Client: The target is an ENTH domain-containing protein from Tetraodon nigroviridis, with this sequence: MANSCFCWQVREATSNDPWGPSSSQMADISDLTYNVVACNEIMTMLWKRLKDDRNWRHIHKSLTLLEYLLKTGDDRVLLKMKDNIYIVKALTEYRFVEKDGKDQGANVRDKAKVVLVLMEDDEKLKEERAFAVKTREKTSKSSGGQSPCPSAAFT

The starting minibinder is: GLSPEDVREIRELMRRFGAPEEMRRYLEENYGSEDPFAVAMRLVEMLEDYESELSDSEISEPMRRFRRLLFRILRRLQ

Co-folded model of the target and the binder:
Amino acid sequence: MANSCFCWQVREATSNDPWGPSSSQMADISDLTYNVVACNEIMTMLWKRLKDDRNWRHIHKSLTLLEYLLKTGDDRVLLKMKDNIYIVKALTEYRFVEKDGKDQGANVRDKAKVVLVLMEDDEKLKEERAFAVKTREKTSKSSGGQSPCPSAAFT
Amino acid sequence: GLSPEDVREIRELMRRFGAPEEMRRYLEENYGSEDPFAVAMRLVEMLEDYESELSDSEISEPMRRFRRLLFRILRRLQ
């Protein structure tokens, strides 16, 4: 039960829907990265999504989620991403052209480059993490204890 | 088991997008399972495997509604 709960959230956030991932989907997953078992399952599923070269939406949304997790999640996310950095590097050259001629690979390549910069530039990542913490506090998102307690709003 | 309302809606959506026989059979054999969370998860996996054979333009609105329904069920059962 517990292990399967983590995979479905990643599948939802990185699905073929034309929308998303939503900030609440990403925030919930980010909070889960602070649990070692959940983080392992989340990252394993994300690598599976990134290798699915048939589906540019899976890849683009997975990179969007990875960018968010680098900025807001547990520090071990970066370590796990570095173990597979070649997948991200390969995606900077990703190619996918729709039947109508639209180059959807461009969006993937652009996002992969952003993610790679965050992985390789510690000062840039530190700046982005500081900004992300500030942004999450303003949206009042957290994975628990928030709705019935006015004191959670004070913090 | 999956609620009767969910099963009815799943059947209708599967009919509308022409779900593979394996997927329809799985639903009919498992909708009463003691672990409806696992059933919904398996249906997500089967849907995504089926979608992998299709271009983006071939993924129909009933298929997208089916995916969203499955995630709604999973969230409810969590």

Consultant: All structures and binding effects here come from prediction, not laboratory measurement.

Client: Does the binder with Glu48→Trp and Glu51→Ser bind less well than the starting design, our first reference?

Consultant: Yes, far less well in the prediction. Glu48 forms salt bridges with target Arg11 and Arg49, and Glu51 hydrogen-bonds to target Asn16. The candidate has no reliable docked position. Losing the charge pairs is a plausible cause, but the two mutations cannot be separated.

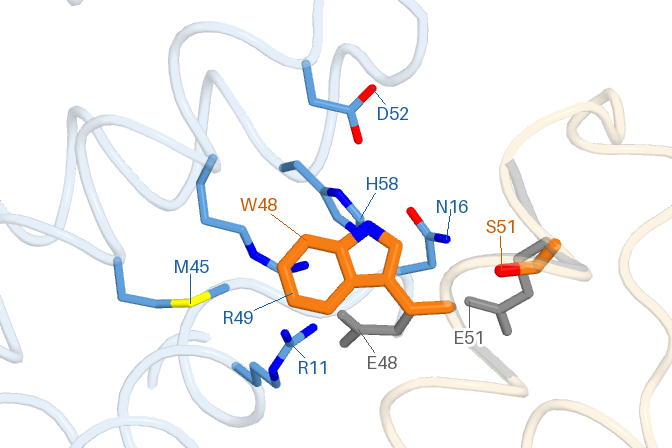
Glu48→Trp and Glu51→Ser laid onto the reference pose near target Arg11, Asn16 and Arg49, with old side chains gray, new ones orange and target residues blue. The close-ups each come from a single predicted structure, whose polar contacts are dashed; the text goes by what most predictions agree on, which may be fewer bonds.

Client: Are Glu45→Gln and Gln78→Asn likely to hurt the interaction?

Consultant: Yes, they likely hurt it. Glu45 only grazes target Arg11, and Gln45 makes no lasting contact. Asn78 lies against target Trp8, as Gln78 does. Either the lost charge or the shorter reach could matter.

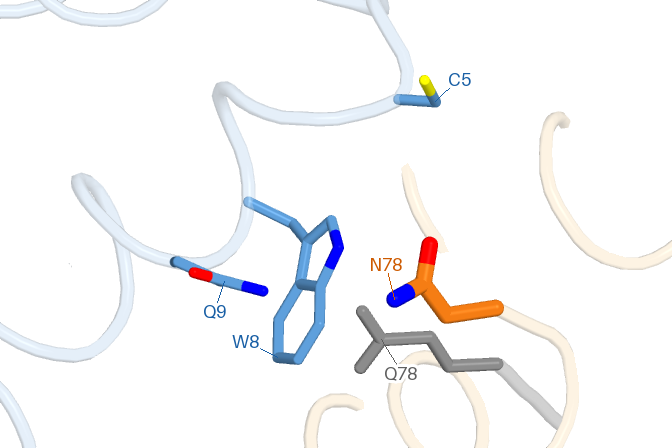
Gln78→Asn beside target Cys5, Trp8 and Gln9.

Client: What does Gln78→Leu do to affinity?

Consultant: It reduces predicted affinity. Leucine still rests on target Trp8, and binder Glu58 gains a salt bridge to target Lys99, so the contacts don't explain the decline. Perhaps this terminal position suits a long polar side chain.

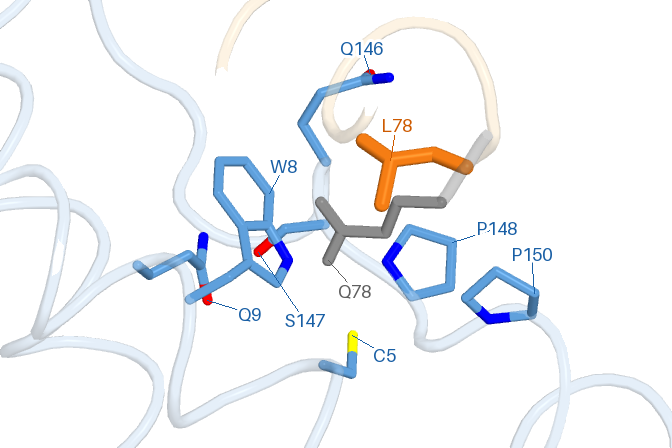
Gln78→Leu with target Cys5, Trp8 and Gln9.

Client: Does the candidate with Met41→Ile and Val44→Lys bind less well?

Consultant: Yes, it is predicted to be far worse, with no dependable pose. In the reference's third helix, Met41 packs against target Trp8 and Val44 brushes target Arg11. Branched isoleucine may fit the tryptophan poorly, or lysine may repel the arginine.

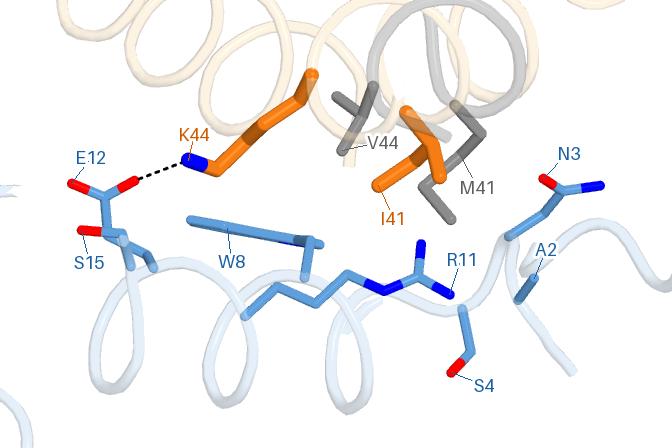
Met41→Ile and Val44→Lys with target Trp8, Arg11 and Glu12.

Client: Is Arg64→Phe likely to hurt the interaction?

Consultant: No, it probably stays the same. Arg64, in the fourth helix, hydrogen-bonds to the backbone of target Asn16 and touches Pro18. Phenylalanine instead lies along the target loop at Asp17, Pro18 and Trp19. The wider packing seems to offset the lost bond.

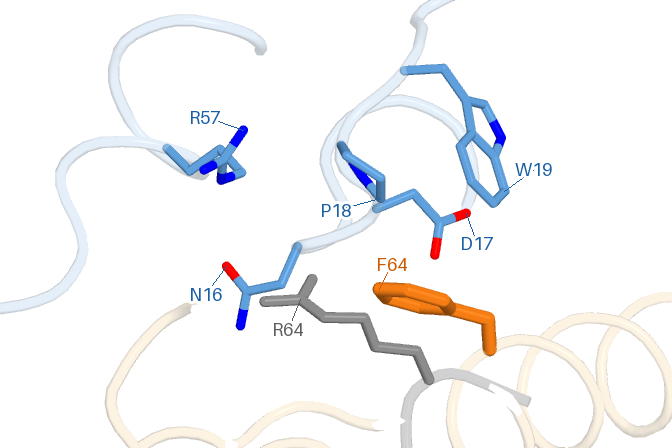
Arg64→Phe beside target Asn16, Asp17, Pro18 and Trp19.

Client: What do Glu48→Lys and Gln78→Arg do to affinity?

Consultant: They reduce it sharply in the model, leaving no convincing pose. Lys48 puts a positive charge where glutamate pairs with target Arg11 and Arg49, so repulsion is plausible. However, Gln78's contact with target Trp8 is altered too and may contribute.

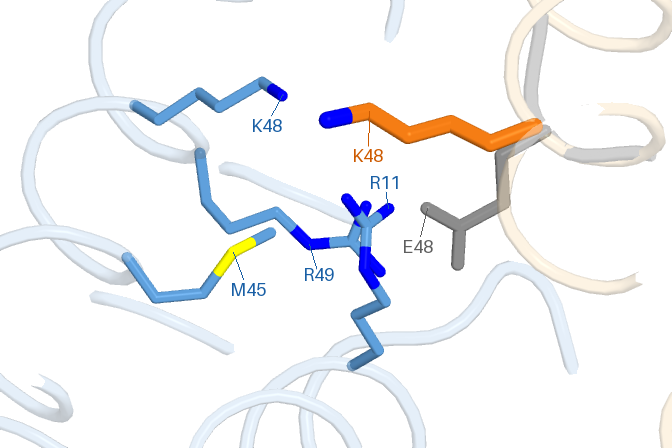
Glu48→Lys laid onto the reference pose near target Arg11 and Arg49.

Client: Does the Phe71→Tyr candidate bind less well?

Consultant: Yes, according to the prediction. Both rings sit against target Trp8, Arg11 and Glu12. Tyrosine adds a hydrogen bond to the Glu12 backbone, but binder Arg67 stops packing against target Asn16. Accommodating the hydroxyl may cost more than its bond returns.

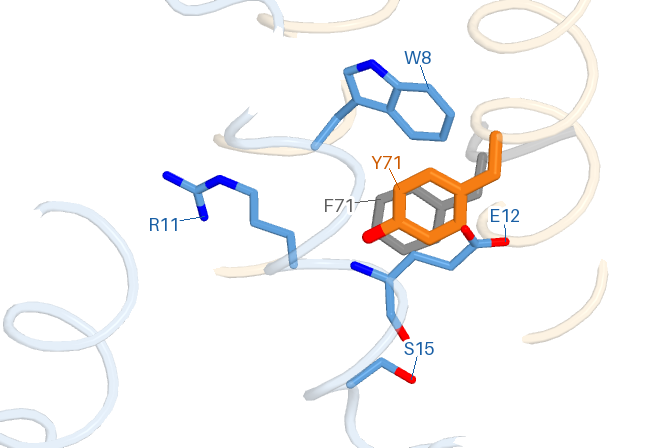
Phe71→Tyr among target Trp8, Arg11 and Glu12.

Client: Are Ile59→Leu and Phe71→Asn likely to hurt the interaction?

Consultant: Yes, they likely do. Leu59 hardly reaches target Asn16, which Ile59 packs against. Asn71 hydrogen-bonds to target Trp8 and touches Glu12, but no longer covers Arg11. Binder Phe37 also leaves Trp8. New contacts form elsewhere, yet apparently cannot make up for the thinner packing.

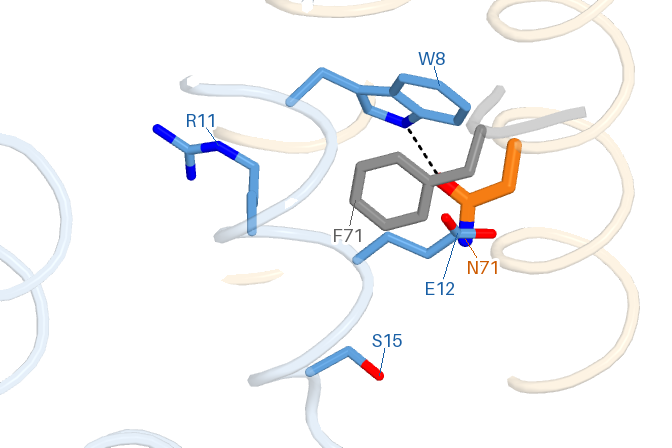
Phe71→Asn among target Trp8, Arg11 and Glu12.

Client: What does Ser52→Thr do to affinity?

Consultant: It leaves predicted affinity about level. Serine's hydrogen bond to target Arg54 gives way to packing against the same residue, suggesting that the bond is dispensable.

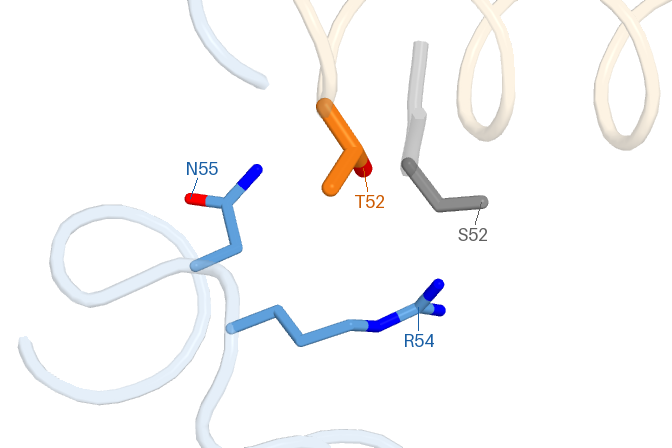
Ser52→Thr beside target Arg54 and Asn55.

Client: Does the candidate with Asp35→Met and Asp56→Thr bind less well?

Consultant: No, about as well in the model. Neither residue at binder position 35 keeps a target contact. Asp56, in a loop, pairs with target Arg57 but sits near the like charge of target Glu98. Neutral threonine hydrogen-bonds to both, perhaps giving up an attraction and a repulsion together.

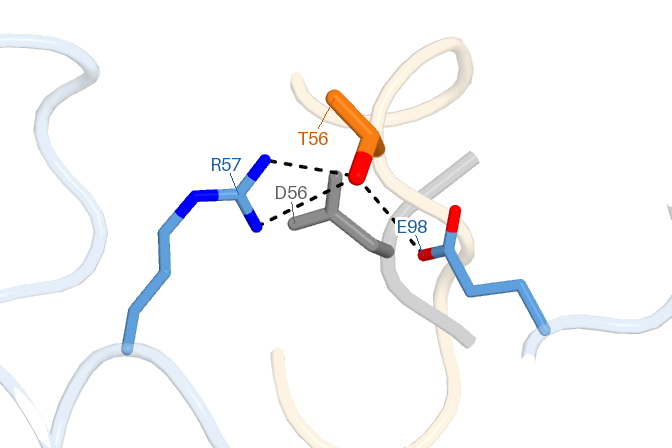
Asp56→Thr with target Arg57 and Glu98.

Client: Are Glu51→Arg and Phe71→Leu likely to hurt the interaction?

Consultant: Yes, probably severely, as no trustworthy pose emerges. They replace the binder's hydrogen-bonding glutamate at target Asn16 and its ring against target Trp8, Arg11 and Glu12. Either could be responsible.

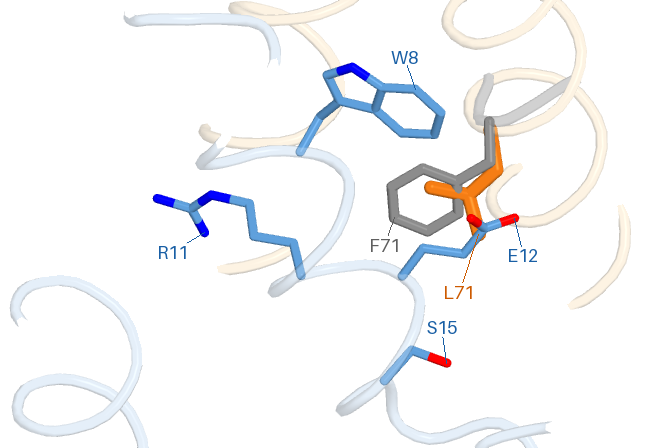
Phe71→Leu laid onto the reference pose near target Trp8, Arg11 and Glu12.

Client: What does Ser52→Asn do to affinity?

Consultant: It leaves computed affinity essentially alone. Asparagine hydrogen-bonds to target Asp52 and Asn55 instead of Arg54. This polar patch seems to offer interchangeable partners.

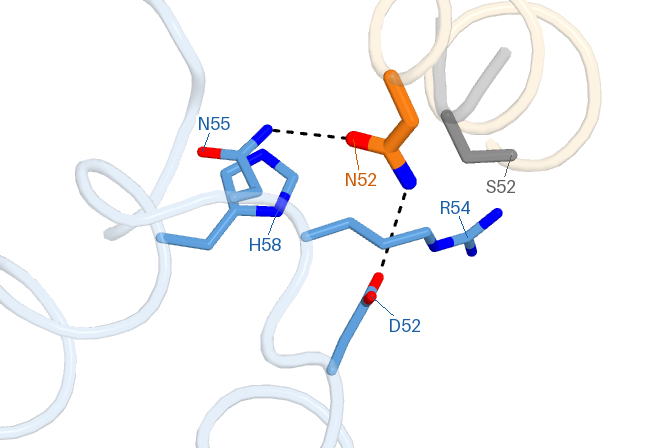
Ser52→Asn near target Asp52, Arg54 and Asn55.

Client: Does the Phe37→Leu candidate bind less well?

Consultant: Yes, it is predicted to. Phe37, in the third helix, covers target Ser4, Cys5 and Trp8, whereas leucine holds no contact and presumably lacks the reach. Among other shifts, target Arg54 trades its bond with binder Ser52 for a salt bridge with binder Asp49, without rescuing the candidate.

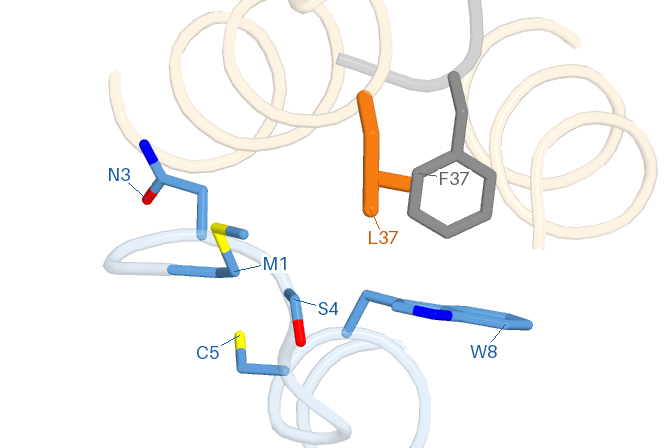
Phe37→Leu beside target Ser4, Cys5 and Trp8.

Client: Is Ile59→Met likely to hurt the interaction?

Consultant: No, it should actually help. This loop residue still packs against target Asn16, and binder Glu51 now does so too. Flexible, unbranched methionine may let both settle around the asparagine. This candidate becomes the reference.

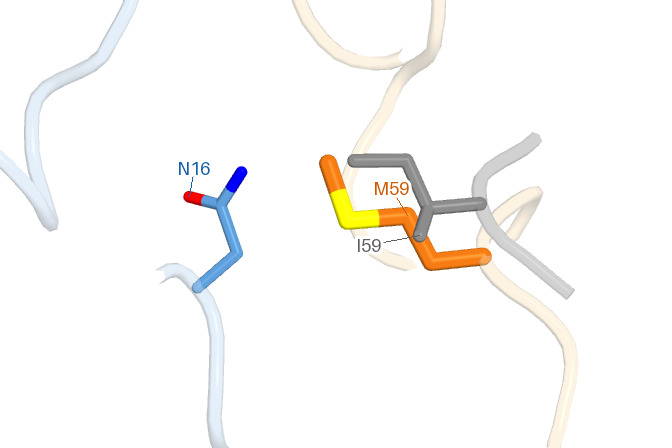
Ile59→Met beside target Asn16.

Client: What do Glu51→Asp and Arg64→Phe do to affinity on that background?

Consultant: They raise predicted affinity. Asp51 keeps the packing against target Asn16, with the hydrogen bond now involving backbone. Arg64 here touches only target Pro18, while Phe64 spans Asp17, Pro18 and Trp19. Binder Arg67 loses its packing with Asn16, and binder Arg68 its salt bridge to Asp17. Arg64→Phe alone is neutral in the starting design, but the background differs, so neither mutation can claim the gain. Both join Met59 in the new reference.

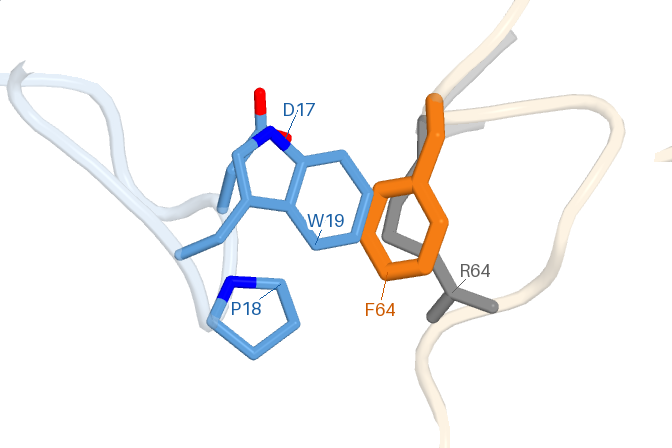
Arg64→Phe against target Asp17, Pro18 and Trp19.

Client: Does the Val44→Leu candidate bind less well?

Consultant: Yes, far less well in the prediction. Leucine presses against target Arg11, which valine only skims, and binder Asp51 loses its backbone hydrogen bond with target Asn16. The added bulk may nudge the helix out of place.

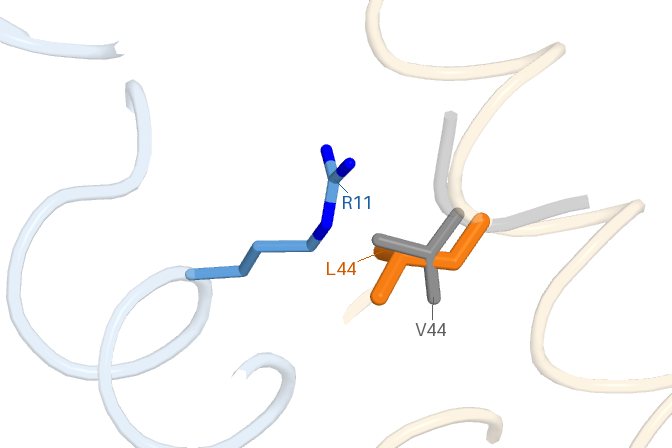
Val44→Leu beside target Arg11.

Client: Are Glu29→Arg and Ser52→Asp likely to hurt the interaction?

Consultant: No, it probably stays the same. Binder position 29 makes no stable target contact either way. Ser52 only brushes the target in this reference, whereas aspartate hydrogen-bonds to target Asn16, Asn55 and His58. Binder Glu48 loses its packing against target Arg11, and Asp51 its backbone bond with Asn16, so gains and losses may cancel.

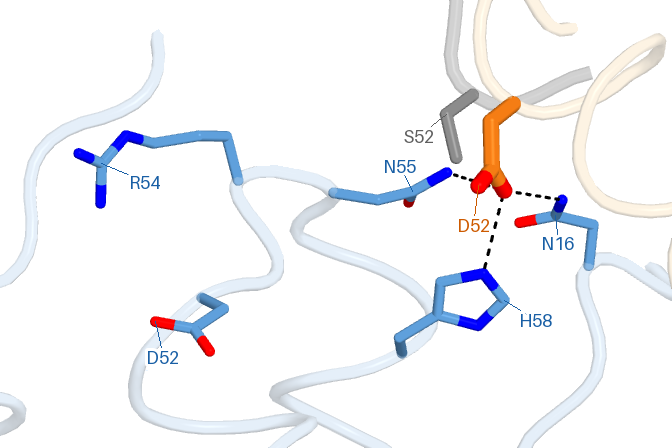
Ser52→Asp near target Asn16, Asn55 and His58.

Client: Which design is best overall?

Consultant: The one carrying Glu51→Asp, Ile59→Met and Arg64→Phe, with a confidently modelled interface and predicted binding far better than the start: GLSPEDVREIRELMRRFGAPEEMRRYLEENYGSEDPFAVAMRLVEMLEDYDSELSDSEMSEPMFRFRRLLFRILRRLQ

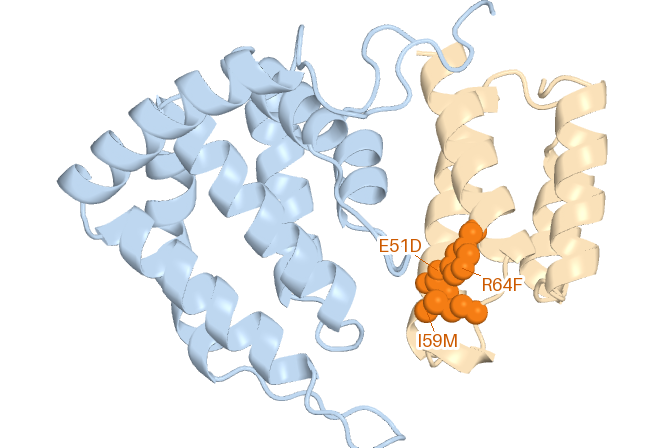
The final complex, with the target pale blue, the binder pale orange and side chains that differ from the start as orange spheres.

Client: What does this target want from a binder?

Consultant: The predictions favor enclosing target Trp8 with binder Phe37, Met41, Phe71, Leu74, Arg75 and Gln78. Phenylalanine is preferred at 37 and 71, and glutamine over leucine at 78.

They also favor complementary charges: binder Glu48 facing target Arg11 and Arg49, Glu45 facing Arg11, Arg75 facing Glu12, and Arg67 facing Asp17, though none is tested alone. Along the target loop from Asn16 to Trp19, the preferred combination is flexible Met59, short acidic Asp51 and aromatic Phe64. Binder position 52 accepts several small polar residues, and 56 appears to tolerate threonine.

They disfavor extra bulk at binder position 44, a smaller side chain at 37 and a hydroxyl on the ring at 71. Replacing the acid at 48 also looks risky. An added contact is no guarantee of a predicted gain, especially when neighboring contacts are lost.